An isoleucine just ahead of an acidic C-terminal tail marks the site studied here, on a fasciclin domain-containing protein from cf. Phormidesmis sp. LEGE 11477. The binder is a helical miniprotein of 94 residues. All structures and outcomes are computed predictions, and none is measured in the laboratory.

Target sequence: MPLPSGEFTIAEIASNSATFSTLTTALAAADLVEVLNSEGPFTVFAPTDEAFAALPAAAIETLLQPENKESLIELLTYHLVPGALPFADLRSGDVTTVEGSTIAIDVAEAVTVNSAQVISADVIASNGIIHIIDRIIIPPSDLEDDDL

Starting binder sequence: SRRRREEEEREREEFRRLLEEALEIIEELMRRIMDSPSLSAQEKRRYLSFLEQFRRFVERYLSKGRRRVRFKKRDKRRAEFYLSLLEAMLEELQ

The predicted pose of the binder on its target:
């Protein structure tokens, strides 16, 4: 797997971008900034502030409460994949996230991750790759004793 | 033990009620959003798309019907978290 070659870490790119202000605030509340400053590599499916507008202000405030930190970490790490996955290497199928559950990548006319569309791809960081998505994605339920 | 089985059953029933409450709120939110005169079409799609993800989470458990579905502690925490987000949304979008 080739090493990323950008100048700034994923965390630095997010914090310096007007389009990721909510994501950056959430990462800080979850104590994940240092993870995204680490060596990686990581691939981040990063929702824009417009994607976060699916949560009105009261819901964003709830998301950021200290008592919700564990759930916030799970939500945010569901957007992280270990390794560097350039857009050209994305294939239809399931990919395991840092949270531990899978995301479903669908490569067709558009590329989607759990129905979120990749709207801008291959933002190269020093420690990974950012793909920009138009919606927040939520970890699936963990069922046991499923009757398959 | 009988005491442990009764506690597990009580917790499963509490979880089911939590999920049924969440589903009711999701459906009410979807109705308010669809009927809103002040939300743009794009805003409606964004809210509804997000709520659909919560609905899928909830319905996966409820669709098992009478089956005894064992859930992990984190599933209950996630459901409580989602319910708190949904309640915040309901309050703001009244």
């Amino acid at each position: 797997m080739p090493l990323p070659s950008g100048e700034f870490t994923i965390a630095e790119i997010a914090s310096n971008s007007a389009t990721f202000s909510t994501l950056t605030t959430a990462l800080a509340a979850a104590d994940l900034v240092e993870v995204l400053n680490s060596e990686g590599p990581f691939t981040v499916f990063a929702p824009t502030d417009e994607a976060f507008a699916a949560l009105p202000a009261a819901a964003i405030e709830t998301l950021l409460q200290p008592e919700n930190k564990e759930s916030l970490i799970e939500l945010l790490t569901y957007h992280l994949v270990p390794g560097a996955l350039p857009f050209a290497d994305l294939r239809s199928g399931d990919v395991t996230t840092v949270e531990g559950s899978t995301i479903a990548i669908d490569v067709a006319e558009a590329v989607t991750v759990n129905s979120a569309q990749v709207i801008s791809a291959d933002v190269i960081a020093s420690n990974g790759i950012i793909h920009i998505i138009d919606r927040i994605i939520i970890p699936p339920s963990d069922l046991e004793d499923d009757d398959l | 033990s009988r005491r442990r089985r009764e506690e597990e059953e009580r917790e499963r029933e509490e979880f089911r009620r939590l999920l049924e409450e969440a589903l009711e709120i999701i459906e009410e939110l979807m109705r308010r959003i669809m009927d809103s005169p002040s939300l743009s079409a794009q805003e409606k799609r964004r809210y509804l798309s997000f709520l659909e993800q919560f609905r899928r989470f909830v319905e996966r458990y409820l669709s098992k019907g009478r089956r005894r579905v064992r859930f992990k502690k984190r599933d209950k925490r996630r459901a409580e978290f989602y319910l708190s987000l949904l309640e915040a949304m309901l309050e703001e979008l009244q």

The binder's second and third helices lie against the target's Ile138 and a hydrophobic patch from Ala54 to Leu63. Each step makes several replacements in the best design so far and is compared with it.

## Step 1

R60T, K64N and R77L are predicted to weaken binding and are dropped. Thr60 keeps contact with target Leu143, but the shorter Asn64 nearly loses it. Leu77 cannot form arginine's salt bridges to target Glu70 and Glu74, a plausible cost on this acidic surface.

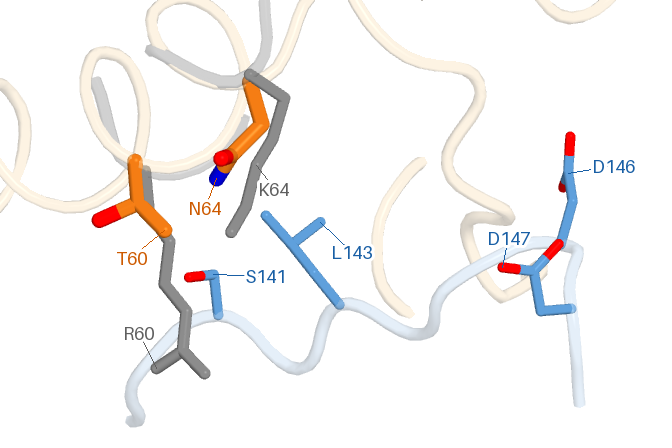
R60T and K64N near target Ser141 and Leu143, with old side chains gray, new ones orange and target residues blue. Only one of the repeated predictions is pictured each time, with dashes for its possible hydrogen bonds; a bond that most other predictions lack is treated as absent in the text.

## Step 2

With F50I, F81G, L85M and A88V, the modelled interface deteriorates sharply. Glycine removes the ring that rested on target Leu63, Asn68 and Ser71. Ile50 and Met85 shift partners, while Val88 keeps alanine's. Lost hydrophobic packing is a likely cause, and the set is discarded.

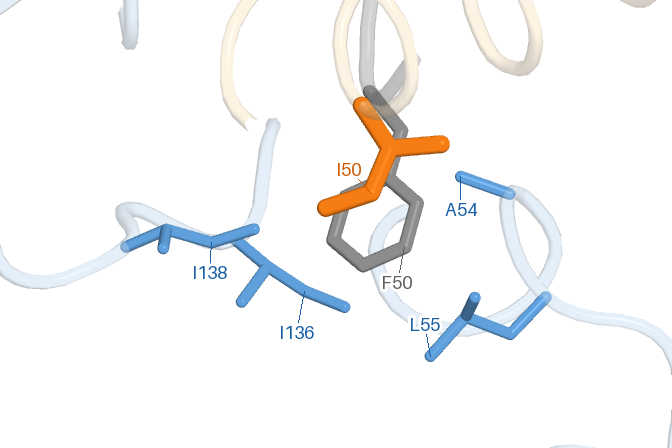
F50I beside target Ala54, Leu55, Ile136 and Ile138.

## Step 3

R46Q, R77M and E92R are predicted to weaken binding greatly and are not kept. The variant has no reliable placement. It removes arginines that paired with target Glu50, Glu70 and Glu74, and a glutamate that hydrogen-bonded to the backbone of target Ala57 and Ala58.

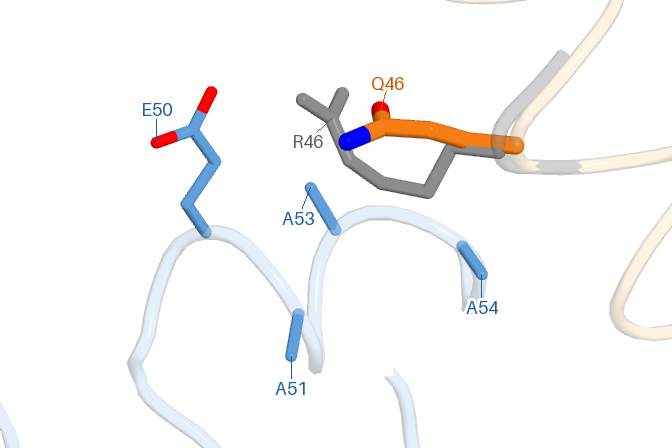
R46Q near target Glu50, Ala53 and Ala54.

## Step 4

R12K, F54V and M89F improve the modelled interface and are carried forward. Phe89 replaces methionine against target Pro56, and aromatic rings often stack well on proline. Val54 largely withdraws from target Ile138, and position 12 has no lasting contact before or after. The ring may help, but the contacts do not clearly explain the gain.

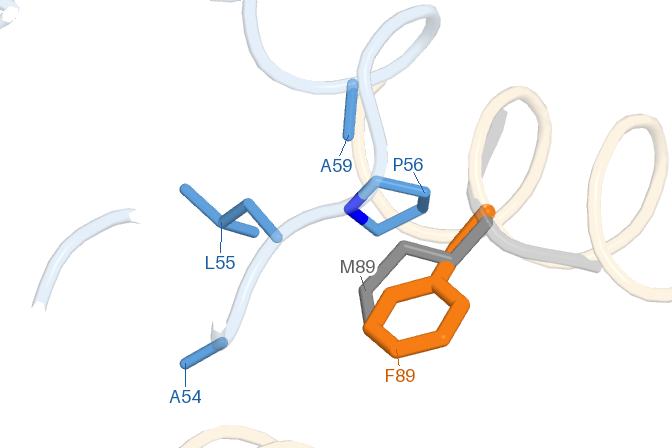
M89F beside target Leu55 and Pro56.

## Step 5

Q53F, R78N, L85F and A88H are predicted to weaken binding severely and are set aside. No dependable complex emerges. Phenylalanine cannot reproduce Gln53's hydrogen bonds to the backbone of target Ile136 and Ile138. Asn78 lacks the charge that paired with target Glu74 and Glu99, and rings at 85 and 88 may crowd the hydrophobic patch.

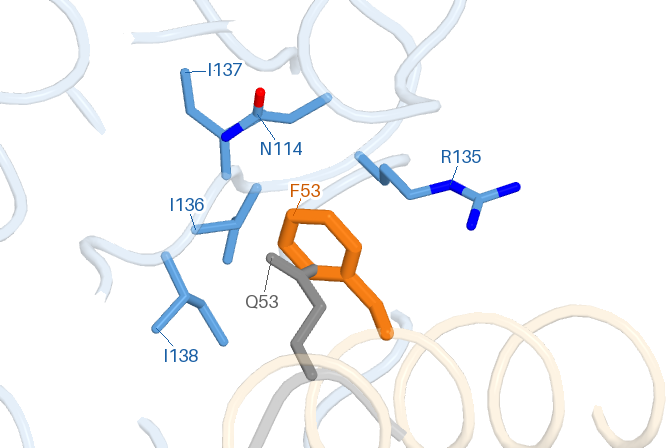
Q53F near target Ile136 and Ile138.

## Step 6

K64R, D75N, R78L and L90R are predicted to strengthen binding, giving a new best design so far. Asn75 removes a negative charge beside target Asp142 and hydrogen-bonds to its backbone. Arg64 packs against target Leu143 and pairs with Asp145. These gains in the tail may outweigh the salt bridges to target Glu74 and Glu99 that Leu78 gives up. Position 90 remains outside the interface.

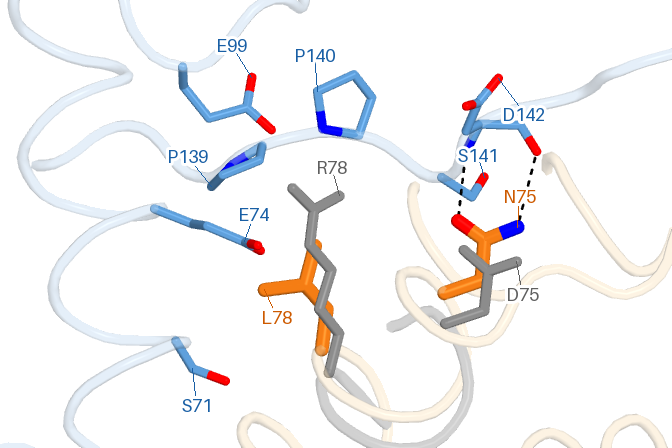
R78L and D75N near target Glu74, Glu99 and Asp142.

## Step 7

After Y47I, R64Q, V69I and L85Q, the modelled interface deteriorates greatly, so none is retained. The binder's position becomes uncertain. Gln85 puts a polar amide where leucine met target Ala59, Thr62 and Leu63, and Gln64 cannot form a salt bridge to target Asp145. Either could contribute.

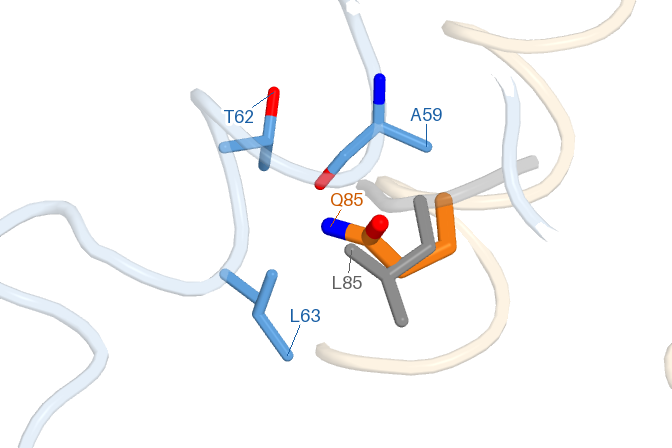
L85Q, laid onto the earlier design's pose, beside target Ala59, Thr62 and Leu63.

## Step 8

R46L, S49Q and R68K leave predicted binding about the same and are not adopted. Leu46 loses the salt bridge to target Glu50, suggesting that this pair is dispensable. Gln49 still lies against target Arg135. Lys68 keeps a backbone-to-backbone hydrogen bond with target Asp146, which needs no particular side chain.

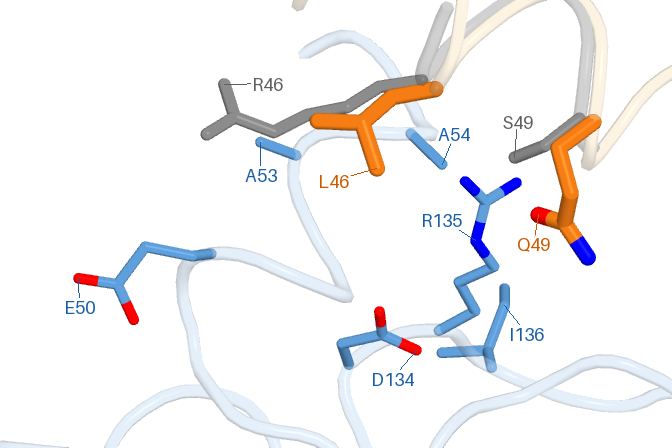
R46L and S49Q near target Glu50, Ala54 and Arg135.

## Step 9

V54M, R67G and L85F make the modelled interface deteriorate markedly and are dropped. Met54 restores packing on target Ile138, and position 67 had little contact to lose. Phe85 leaves target Thr62 and Leu63 for Leu55, while binder Ala88 loses target Ala59. The ring may fit poorly in leucine's place.

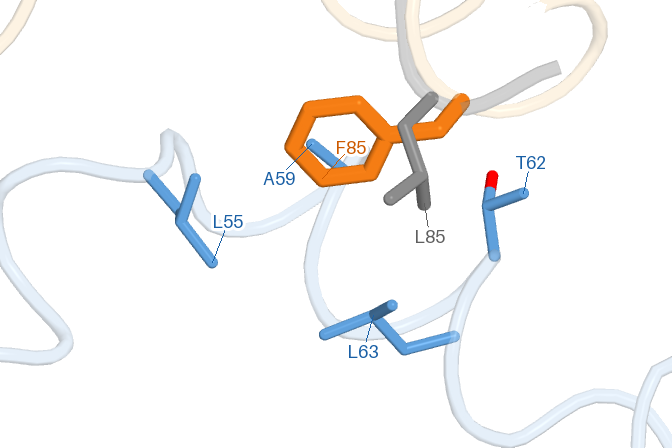
L85F among target Leu55, Ala59, Thr62 and Leu63.

## Step 10

A large weakening of binding is predicted for R5E, E8K, R56F and R74H, which are not kept. Arg74 reached target Glu99, Ser101 and the backbone of Pro140. The shorter, mostly neutral histidine loses all three, probably a substantial cost. Position 5 also loses target Leu148, and neither Lys8 nor Phe56 makes lasting contact.

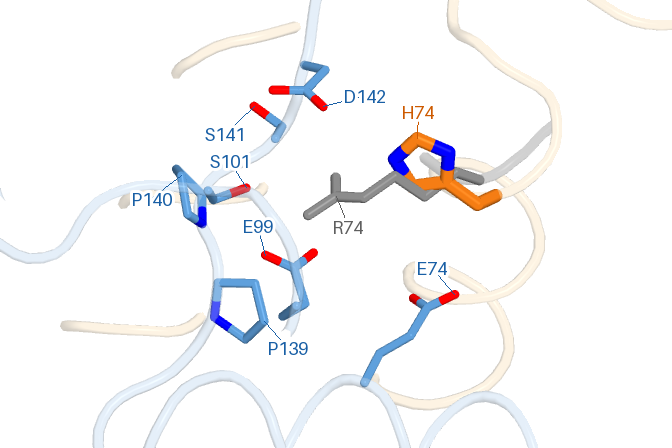
R74H near target Glu99, Ser101 and Pro140.

## Step 11

The modelled interface deteriorates steeply with R5K, F57I and R67Y, and they are discarded. Phe57 covered target Pro140 and Ser141, whereas isoleucine meets Ile138 instead. Binder residues 5, 12, 60 and 68 also lose links to the target's tail, so the ring may help hold that segment in place.

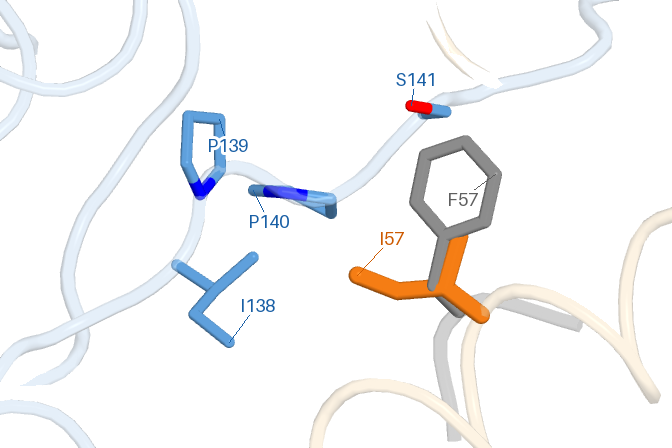
F57I beside target Ile138, Pro140 and Ser141.

## Step 12

R64K, Y82L and F89K are predicted to weaken binding heavily and are not retained. The complex is too uncertain to show contacts. Leucine lacks the hydroxyl with which Tyr82 presumably bonded to the backbone of target Pro139, and Lys89 trades the ring on target Pro56 for a charge.

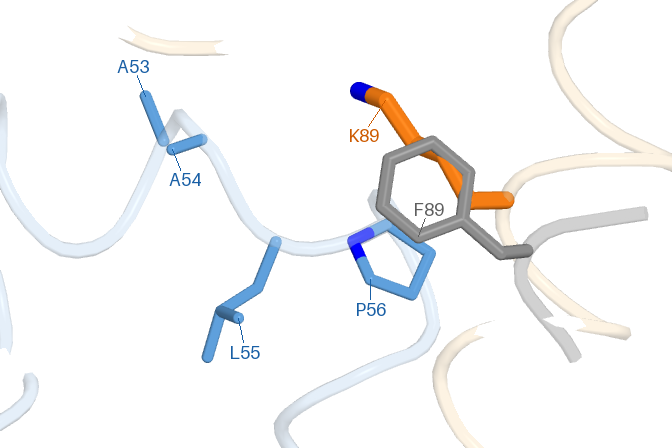
F89K near target Leu55 and Pro56.

## Step 13

Q53E, R77K and F89L look conservative, yet the modelled interface deteriorates greatly and they are dropped. Glu53 loses the hydrogen bonds to target Ile136 and Ile138, as expected of a carboxylate that cannot donate to backbone carbonyls. Lys77 pairs with target Glu70 but not Glu74, and Leu89 still touches target Pro56.

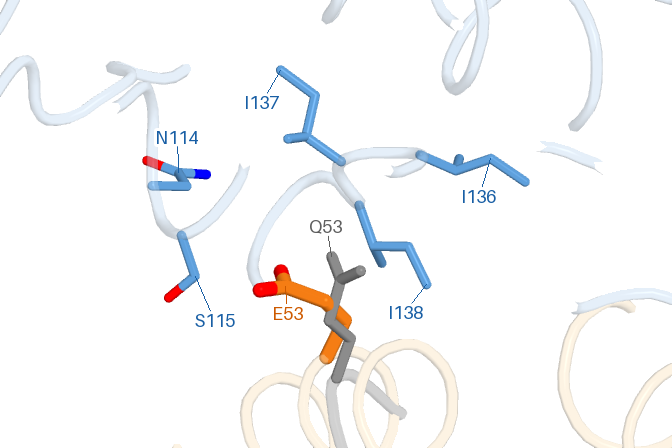
Q53E beside target Ile136 and Ile138.

## Step 14

Predicted binding is essentially unchanged by Q42R, S49G, R70K and E92A, so the best design so far stands. Arg42 turns a hydrogen bond with target Glu50 into a salt bridge, and Lys70 preserves arginine's contacts with target Glu144 and Asp146. Gly49 nearly leaves target Arg135, and Ala92 loses the bonds to target Ala57 and Ala58. Those contacts appear expendable, unless gains offset them.

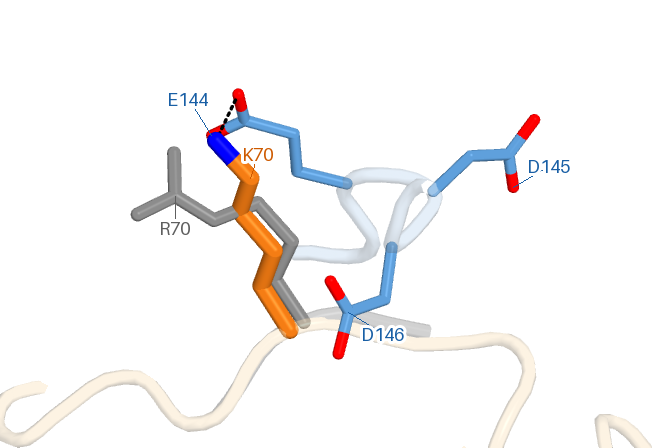
R70K beside target Glu144 and Asp146.

## Step 15

R60N, L85F, F89D and E92Q are predicted to weaken binding drastically and are set aside. No trustworthy arrangement results. Asp89 brings a charge to target Pro56, Phe85 again adds bulk nearby, and Asn60 may be too short for arginine's bond to the backbone of target Ser141.

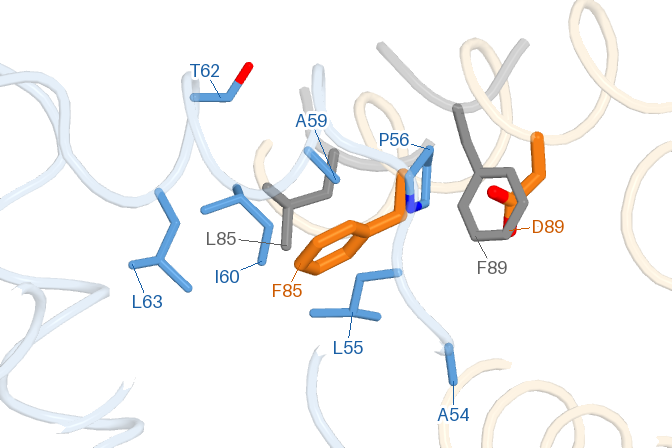
L85F and F89D near target Pro56, Ala59, Thr62 and Leu63.

## Step 16

With R60Y, R77W and E92R, the modelled interface deteriorates severely, and the set is dropped. The binder cannot be placed with confidence. Aromatic rings displace arginines that engaged target Ser141, Glu70 and Glu74. Since position 92 appears to tolerate alanine, any harm from Arg92 may reflect its bulk or charge.

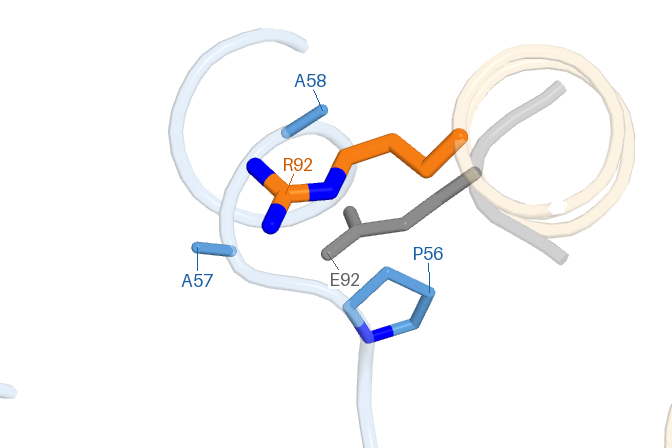
E92R near target Pro56, Ala57 and Ala58.

## What the predictions favor

The best design overall comes from step 6 and carries R12K, F54V, K64R, D75N, R78L, M89F and L90R. Its interface is modelled with confidence, and it is predicted to bind far more strongly than the start.

Final binder sequence: SRRRREEEEREKEEFRRLLEEALEIIEELMRRIMDSPSLSAQEKRRYLSFLEQVRRFVERYLSRGRRRVRFKKRNKRLAEFYLSLLEAFREELQ

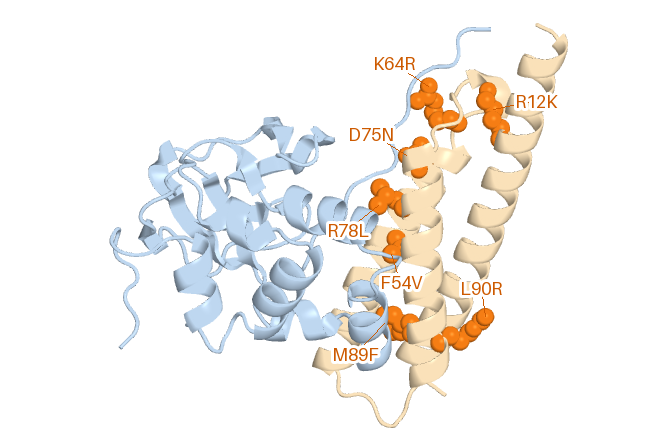
The whole final complex, with the target pale blue, the binder pale orange and side chains that differ from the start as orange spheres.

No replacement is tested alone, so each preference is an inference. The predictions favor a hydrophobic center on the binder: Phe50 on target Leu55 and Ile136, Phe81 and Leu85 on target Leu63, Phe89 on target Pro56, and Phe57 on target Pro140. Beside target Ile138, they favor side chains that both pack and donate hydrogen bonds to the backbone, as Gln53 and Tyr82 do.

Around this center, the acidic target suits long, positive side chains: binder Arg74 at Glu99, Arg77 at Glu70 and Glu74, and Arg60 and Arg64 along the tail. A neutral amide at binder position 75 suits target Asp142. Binder positions 42, 46, 49, 68 and 70 appear more permissive. The predictions argue against acids at 53 or 75, charges at 89, larger or polar residues at 85, and removing the rings at 57, 81 or 82.